Biochemist: The target is the recombination-associated protein RdgC from Gammaproteobacteria.

Target sequence: MWFRNLSLYRLGGEFESDPVRLHEQLQAQGFQPCGGLDTYREGWTAPLGKHGEQLVHAANGRLMLCLRREERILPAAVVREALDEKVEQIETAEARPVGRKERTKLRDEIVIDLLPRAFTRSQLTFGYIDPAASWIVIDTATPKRAEAFLNLLRESLGSLKVRPLTVNHSPALSMTRWLEGGLPEQFTPGDECELREPVENGAVIRVRRLDLAGEEVRTHLDAGMQVTRLAMEWAERVRCVIGDDLTIRRLRFTDLVMDEAADIAADDAVARFDADFALMAGELSQFIPALTRVFGGIEEG

Starting minibinder: GGLKVKVKFNIEGQEAKVEVEVDVDADVEVSFQYHPDTKLLKVNVEVDDDGDEKSYLYFYKVDAQGRLRMLVLIVVNNN

A model of the two together, with the target as the first chain:
Amino acid sequence: MWFRNLSLYRLGGEFESDPVRLHEQLQAQGFQPCGGLDTYREGWTAPLGKHGEQLVHAANGRLMLCLRREERILPAAVVREALDEKVEQIETAEARPVGRKERTKLRDEIVIDLLPRAFTRSQLTFGYIDPAASWIVIDTATPKRAEAFLNLLRESLGSLKVRPLTVNHSPALSMTRWLEGGLPEQFTPGDECELREPVENGAVIRVRRLDLAGEEVRTHLDAGMQVTRLAMEWAERVRCVIGDDLTIRRLRFTDLVMDEAADIAADDAVARFDADFALMAGELSQFIPALTRVFGGIEEG
Amino acid sequence: GGLKVKVKFNIEGQEAKVEVEVDVDADVEVSFQYHPDTKLLKVNVEVDDDGDEKSYLYFYKVDAQGRLRMLVLIVVNNN
Repeated sequence: MWFRNLSLYRLGGEFESDPVRLHEQLQAQGFQPCGGLDTYREGWTAPLGKHGEQLVHAANGRLMLCLRREERILPAAVVREALDEKVEQIETAEARPVGRKERTKLRDEIVIDLLPRAFTRSQLTFGYIDPAASWIVIDTATPKRAEAFLNLLRESLGSLKVRPLTVNHSPALSMTRWLEGGLPEQFTPGDECELREPVENGAVIRVRRLDLAGEEVRTHLDAGMQVTRLAMEWAERVRCVIGDDLTIRRLRFTDLVMDEAADIAADDAVARFDADFALMAGELSQFIPALTRVFGGIEEG
Repeated sequence: GGLKVKVKFNIEGQEAKVEVEVDVDADVEVSFQYHPDTKLLKVNVEVDDDGDEKSYLYFYKVDAQGRLRMLVLIVVNNN
């Protein structure tokens, strides 16, 4: 289990860290598949998938959760294909045309027949609570998915004081200065950034696979564009793209970290999940404070 | 350059193929659902391109030889 994106949230108070109690609280909002005429369902599912039934997986005081969302999908083109097939069947078998009123009736019947067996799309959103650090880390860069996770958690617990993790200095201004004058100690630039004009509906430039110290980027900085996403590597352990809202994208752990993970004996999928989660969360427990520090520290309420 | 991802399915003893071209920097997951009574197939391609998460939903009709006729492609932004 290795997160690919991070959405970071600050807890506003103490969080009960008992995984057995949390599991019990989550059960009322446990995932159930779409039934009957449901268009979507969402709920808590086991982080271990088929390997476990607990809704909470605990490692070193950190609590992993998994939200599952399932949607029914019945596109008009699929309904039309089924209808055309039925109409041809009738016209052939009964040697007569199917009129407009009959066609409409057949379509309604086809929809009613197909809807309970409609195709579905499922998405999993993993996230963990770190009570000791007072934050929640969610594996998405998508605000709607992060809010769905937090809203379901709040519903399950009855209340949840949480807000986006923010910092005292502007990330966009800080990252712009870093490209002009160098990154802070332990941070090195990657080969990717996003630049934006600091005006409403301003131009956006995305740079990939380019030396960020080169003239191509410098020209835009000199024109007053700001860095809103910046690829970087921290301490030779973590690579990612930092957004100006502290959303983290394209999160990767280096070979240094991955070799440590490979050295941990794990003989089954559960043991592997546990070891990987523990190591990842341990790395993030060092990375997140280091990151917020170079932006002037976490903003206190 | 893109990366071509080829996925092969075994549907009622027939092999069916879907080819998807994605950016080499993107994370891709592929799944499918097949309804044998209607011979309708959905192929879902989940793409994570720099945190921009998208689902590509391909809907096909499957013929007796396992050949696919695309009915519609739906792109869902997961923002």

Structural biologist: All the structures and binding effects here are computed predictions, not laboratory measurements.

Biochemist: The first step is K42F. Lys42, on a binder strand, rests against target Phe119 and hydrogen-bonds to the backbone of target Thr120. What happens?

Structural biologist: Predicted affinity rises, making this design the incumbent, the one to beat. Phe42 gives up the hydrogen bond but packs against the target's Ile73, Phe119 and Arg121. A ring probably suits this largely nonpolar patch better than a lysine, whose positive charge also sits near the arginine.

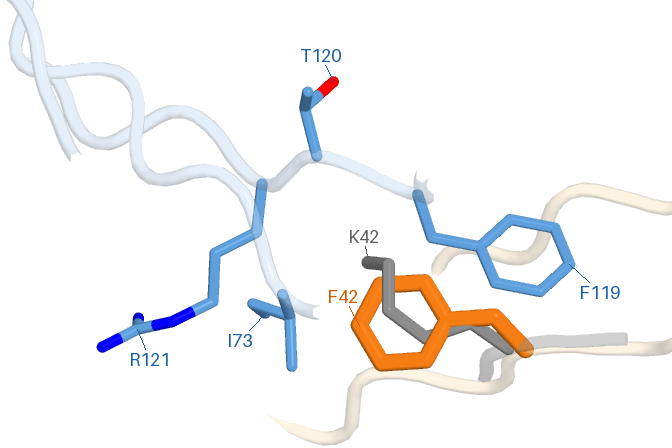
K42F beside target Ile73, Phe119, Thr120 and Arg121, with the old side chain gray, the new one orange and target residues blue. The close-ups each come from a single predicted structure, whose polar contacts are dashed; the discussion ignores those that don't recur across predictions.

Biochemist: Next come H35M and F59H. Binder His35 touches target Phe119, while binder Phe59 lies against the target's Ile73, Pro75, Val78 and Phe119.

Structural biologist: The pair is predicted to bind worse and is dropped. The pose shifts, Met35 meets target Arg117 instead, and His59 keeps only target Pro75 and Val78. A smaller, more polar ring may cover the hydrophobic patch poorly, though either change could be responsible.

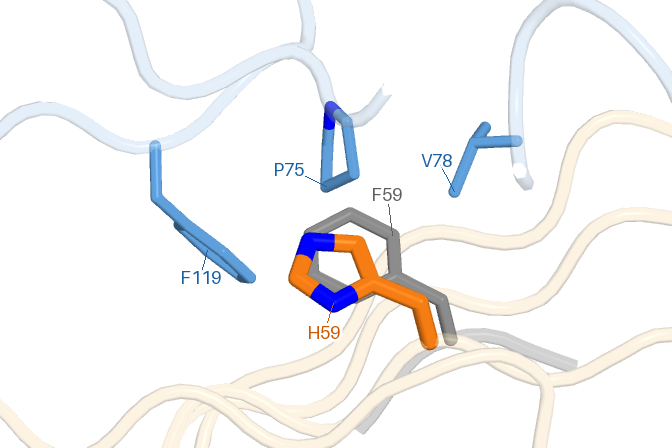
F59H with target Pro75, Val78 and Phe119, the old binder laid onto the new pose.

Biochemist: What about D27F? That strand aspartate forms salt bridges with target Arg4 and Arg252.

Structural biologist: It outperforms the incumbent in silico and replaces it. Phe27 finds no stable partner in this model, while binder Asp48 picks up a salt bridge to target Arg4. The old bridges seem dispensable, but the contacts do not really explain the gain.

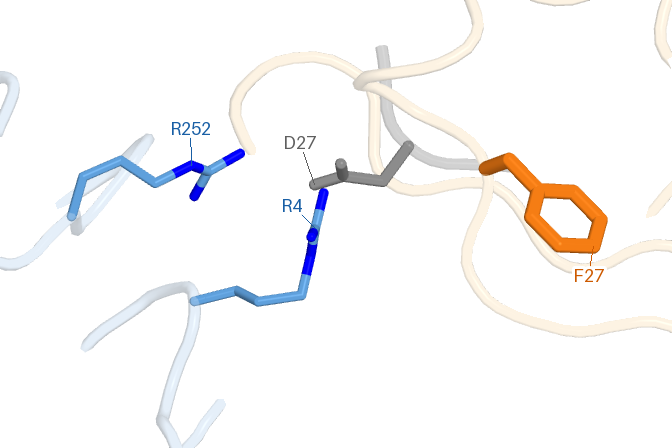
D27F near target Arg4 and Arg252.

Biochemist: Then N44Y with L57Q, on neighboring binder strands. Both original residues lean on target Arg121.

Structural biologist: Predicted affinity falls sharply, so neither is kept. Tyr44 packs against and hydrogen-bonds to that arginine, but Gln57 only grazes it and target Ile73, and binder Ser55 loses its hydrogen bond to the arginine. Weaker nonpolar packing at 57 or crowding by the tyrosine could be the cause.

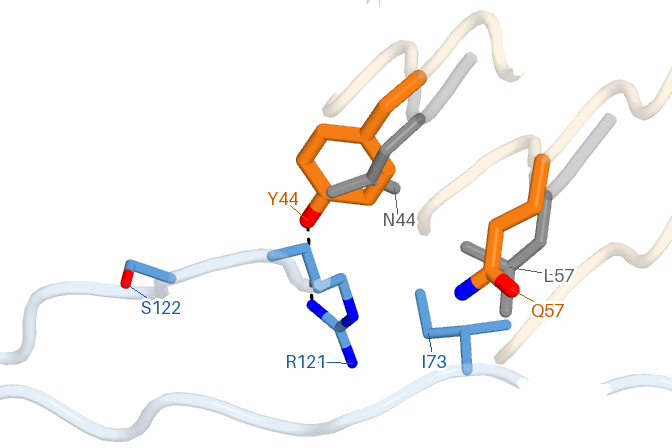
N44Y and L57Q with target Ile73, Arg121 and Ser122.

Biochemist: And Q33V with L71N? Binder Gln33 contacts target Phe119 and hydrogen-bonds to the target's Thr120 backbone. Binder Leu71 sits against Val78 and Glu81 on a target helix.

Structural biologist: This design is predicted to bind far worse and is discarded. No reliable pose emerges, so there are no new contacts to read. Valine cannot make the side-chain hydrogen bond, and asparagine is a poor substitute for a greasy leucine; either loss might matter.

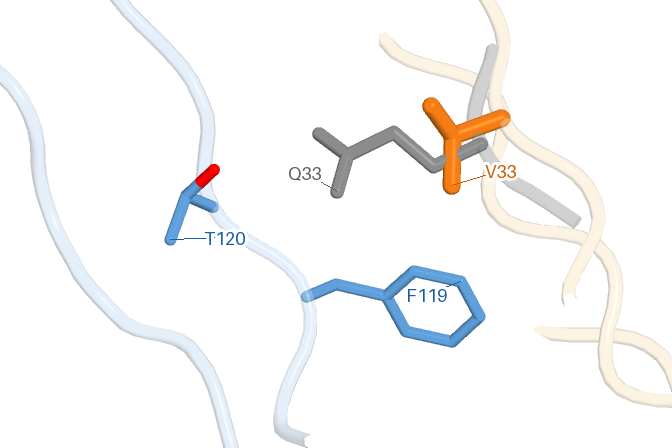
Q33V with target Phe119 and Thr120.

Biochemist: The next step is H35Q alone, again replacing the histidine that touches target Phe119.

Structural biologist: Predicted affinity is essentially unchanged, and the incumbent stays. Gln35 keeps that contact and adds a hydrogen bond to the backbone of target Arg117. The new bond may only repay the cost of taking the amide out of water.

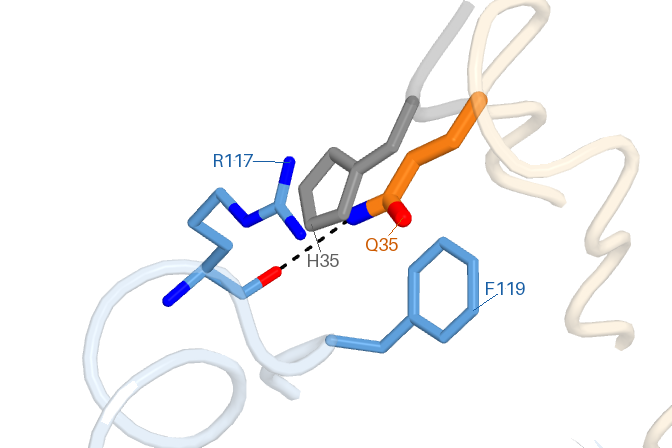
H35Q with target Arg117 and Phe119.

Biochemist: How about D50E and F59L? Asp50, in a binder loop, pairs with target Arg208 and Arg250 but lies near the like-charged target Glu192. Binder Phe59 still covers the hydrophobic patch.

Structural biologist: Together they underperform in silico and are set aside. Glu50 retains the salt bridges and the unfavorable neighbor, and Leu59 touches the same residues as the ring did. The contacts offer little explanation, although leucine may fill the space less fully.

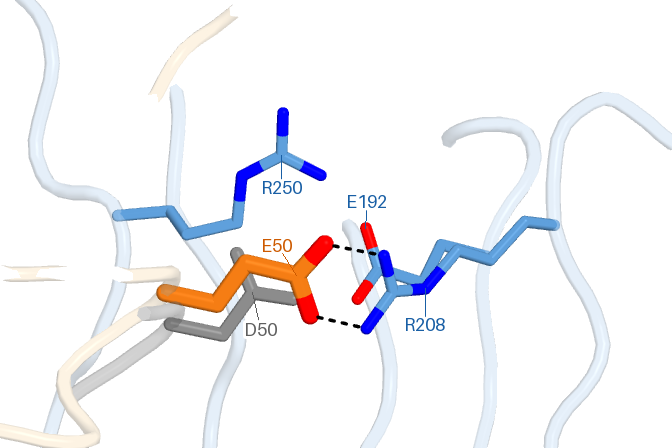
D50E among target Glu192, Arg208 and Arg250.

Biochemist: What does V72M do? This strand valine meets the target's Pro75 and Ala77.

Structural biologist: It lowers predicted affinity, so valine stays. Met72 reaches the alanine but loses the proline. A compact, branched side chain likely fits here better than a long, flexible one.

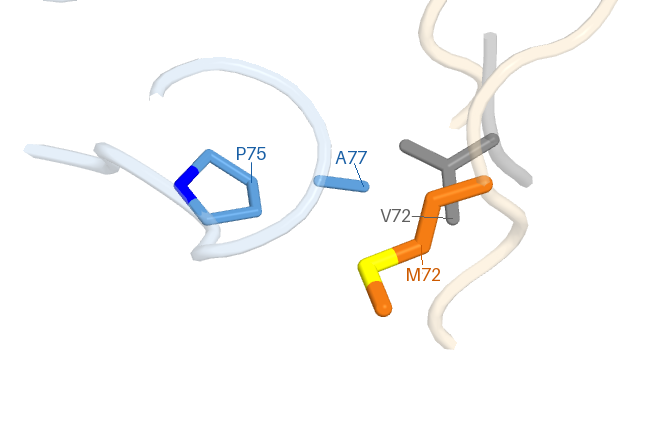
V72M with target Pro75 and Ala77.

Biochemist: Now H35Q returns with V30S. Binder His35 rests on target Phe119, and Val30, on the same binder strand, has no lasting contact with the target.

Structural biologist: The combination is predicted to bind better and becomes the incumbent. Gln35 again bonds to the target's Arg117 backbone, and binder Glu46 pairs with target Arg121, both as with H35Q alone. Since that change was neutral, Ser30 or the combination seems responsible. The serine makes no steady contact, so any effect is presumably indirect.

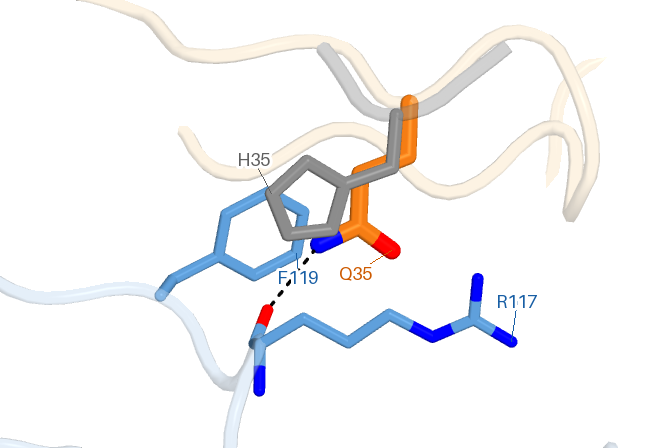
H35Q with target Arg117 and Phe119.

Biochemist: Next is V24P, at a binder loop position with no steady partner on the target.

Structural biologist: It performs about the same in silico and is not adopted. Pro24 has no partner either. The loop apparently tolerates proline's restricted backbone.

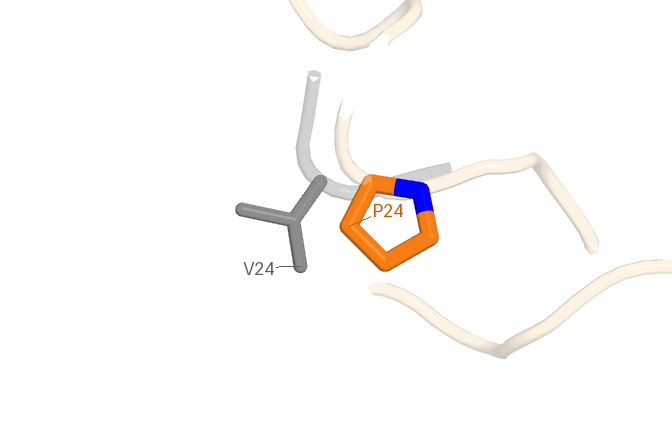
V24P, with no target residue close enough to be drawn.

Biochemist: And V24P together with G13T? Binder Gly13 is also in a loop and, like Val24, makes no regular target contact.

Structural biologist: Predicted affinity rises, and both changes enter the incumbent. Neither new residue engages the target, but binder Asp23 gains salt bridges to target Arg208 and Arg209, and binder Asp25 to target Arg209. Less flexible loops may position these acids better. Proline alone made no difference, which points to Thr13 or the pairing.

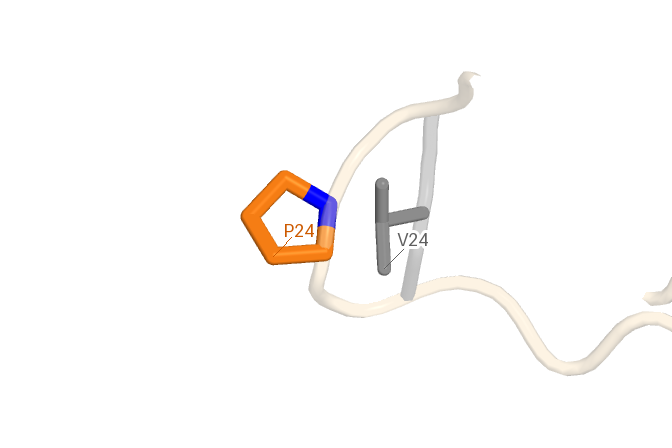
V24P, with no target residue near enough to appear.

Biochemist: What about D49E? Asp49, at the end of a binder strand, just brushes target Arg208.

Structural biologist: Predicted affinity holds level, so the incumbent stands. Despite its longer reach, Glu49 settles on no partner, suggesting that this position contributes little.

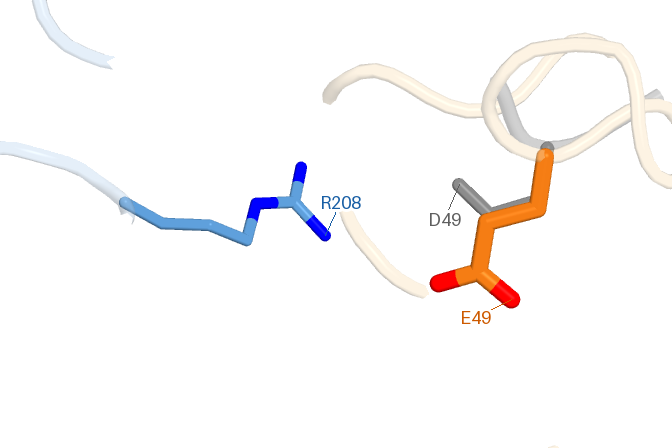
D49E near target Arg208.

Biochemist: Then Q35I and E53V. Binder Gln35 touches target Phe119 and bonds to the target's Arg117 backbone. Glu53, on a binder strand, hydrogen-bonds to target Thr140 and Thr142 and forms a salt bridge with target Arg145.

Structural biologist: The design underperforms badly in silico and is not carried forward. Ile35 packs against target Arg117 and Phe119 without the hydrogen bond, while Val53 loses all the glutamate's contacts. Binder Asp25 also loses its salt bridges. Removing the carboxylate from its polar site is a plausible cause, but the changes are not separated.

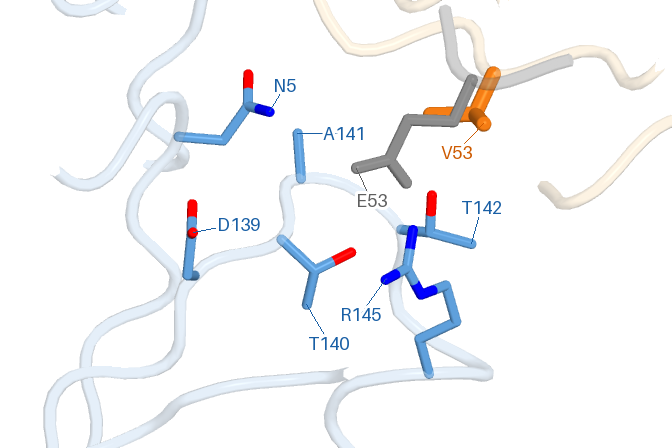
E53V with target Asn5, Asp139, Thr140, Ala141, Thr142 and Arg145.

Biochemist: How do R69E and I74V fare? On the same binder strand, Arg69 pairs with target Glu81 and Ile74 rests against target Pro75.

Structural biologist: They are predicted to bind worse, leaving the incumbent in place. Val74 still touches the proline, but Glu69 has no partner, and binder Leu71 slips off target Val78. Reversing the charge near an acidic helix face may hurt, as may the smaller side chain at 74.

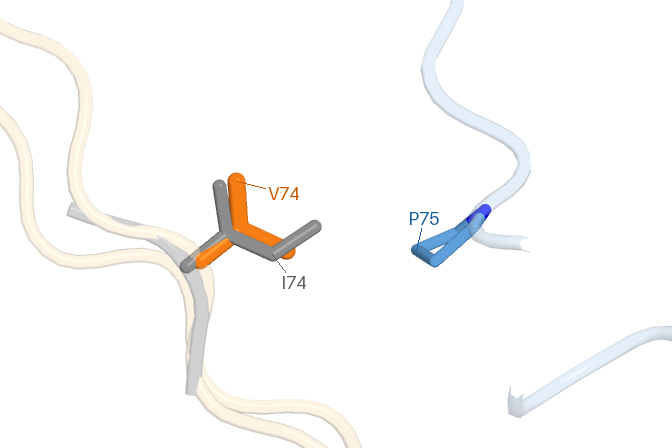
I74V with target Pro75.

Biochemist: Which design comes out best overall?

Structural biologist: The one carrying G13T, V24P, D27F, V30S, H35Q and K42F. It is predicted to bind far better than the start, with a confidently modelled interface in which Phe27 now lies against target Arg4.

Final sequence: GGLKVKVKFNIETQEAKVEVEVDPDAFVESSFQYQPDTKLLFVNVEVDDDGDEKSYLYFYKVDAQGRLRMLVLIVVNNN

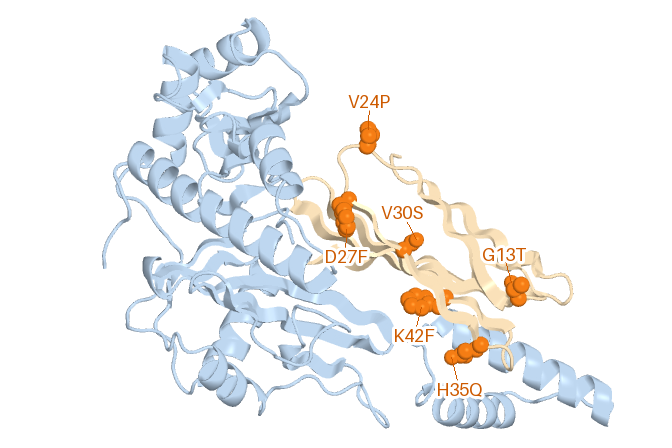
The whole final complex, with the target pale blue, the binder pale orange and side chains that differ from the start as orange spheres.

Biochemist: So what does this target want from a binder?

Structural biologist: The predictions favor hydrophobic cover for the target's Ile73, Pro75, Ala77, Val78 and Phe119. Single changes support an aromatic ring at binder position 42 and a compact valine at 72. Paired changes suggest, less firmly, keeping binder Leu57, Phe59, Leu71 and Ile74.

Around that core, the models favor matched polar groups: binder Gln33, and glutamine or histidine at 35, along the target's 117–120 stretch; binder Glu53 at target Thr140, Thr142 and Arg145; and binder Arg69 opposite target Glu81. Binder acids at 23, 25 and 50 face the target's arginines, though not every salt bridge is needed, as D27F shows. Positions away from the contacts, such as binder 13 and 30, may help indirectly.

The predictions argue against making the core polar, lengthening the side chain at 72, stripping the acid from 53 or placing one opposite target Glu81.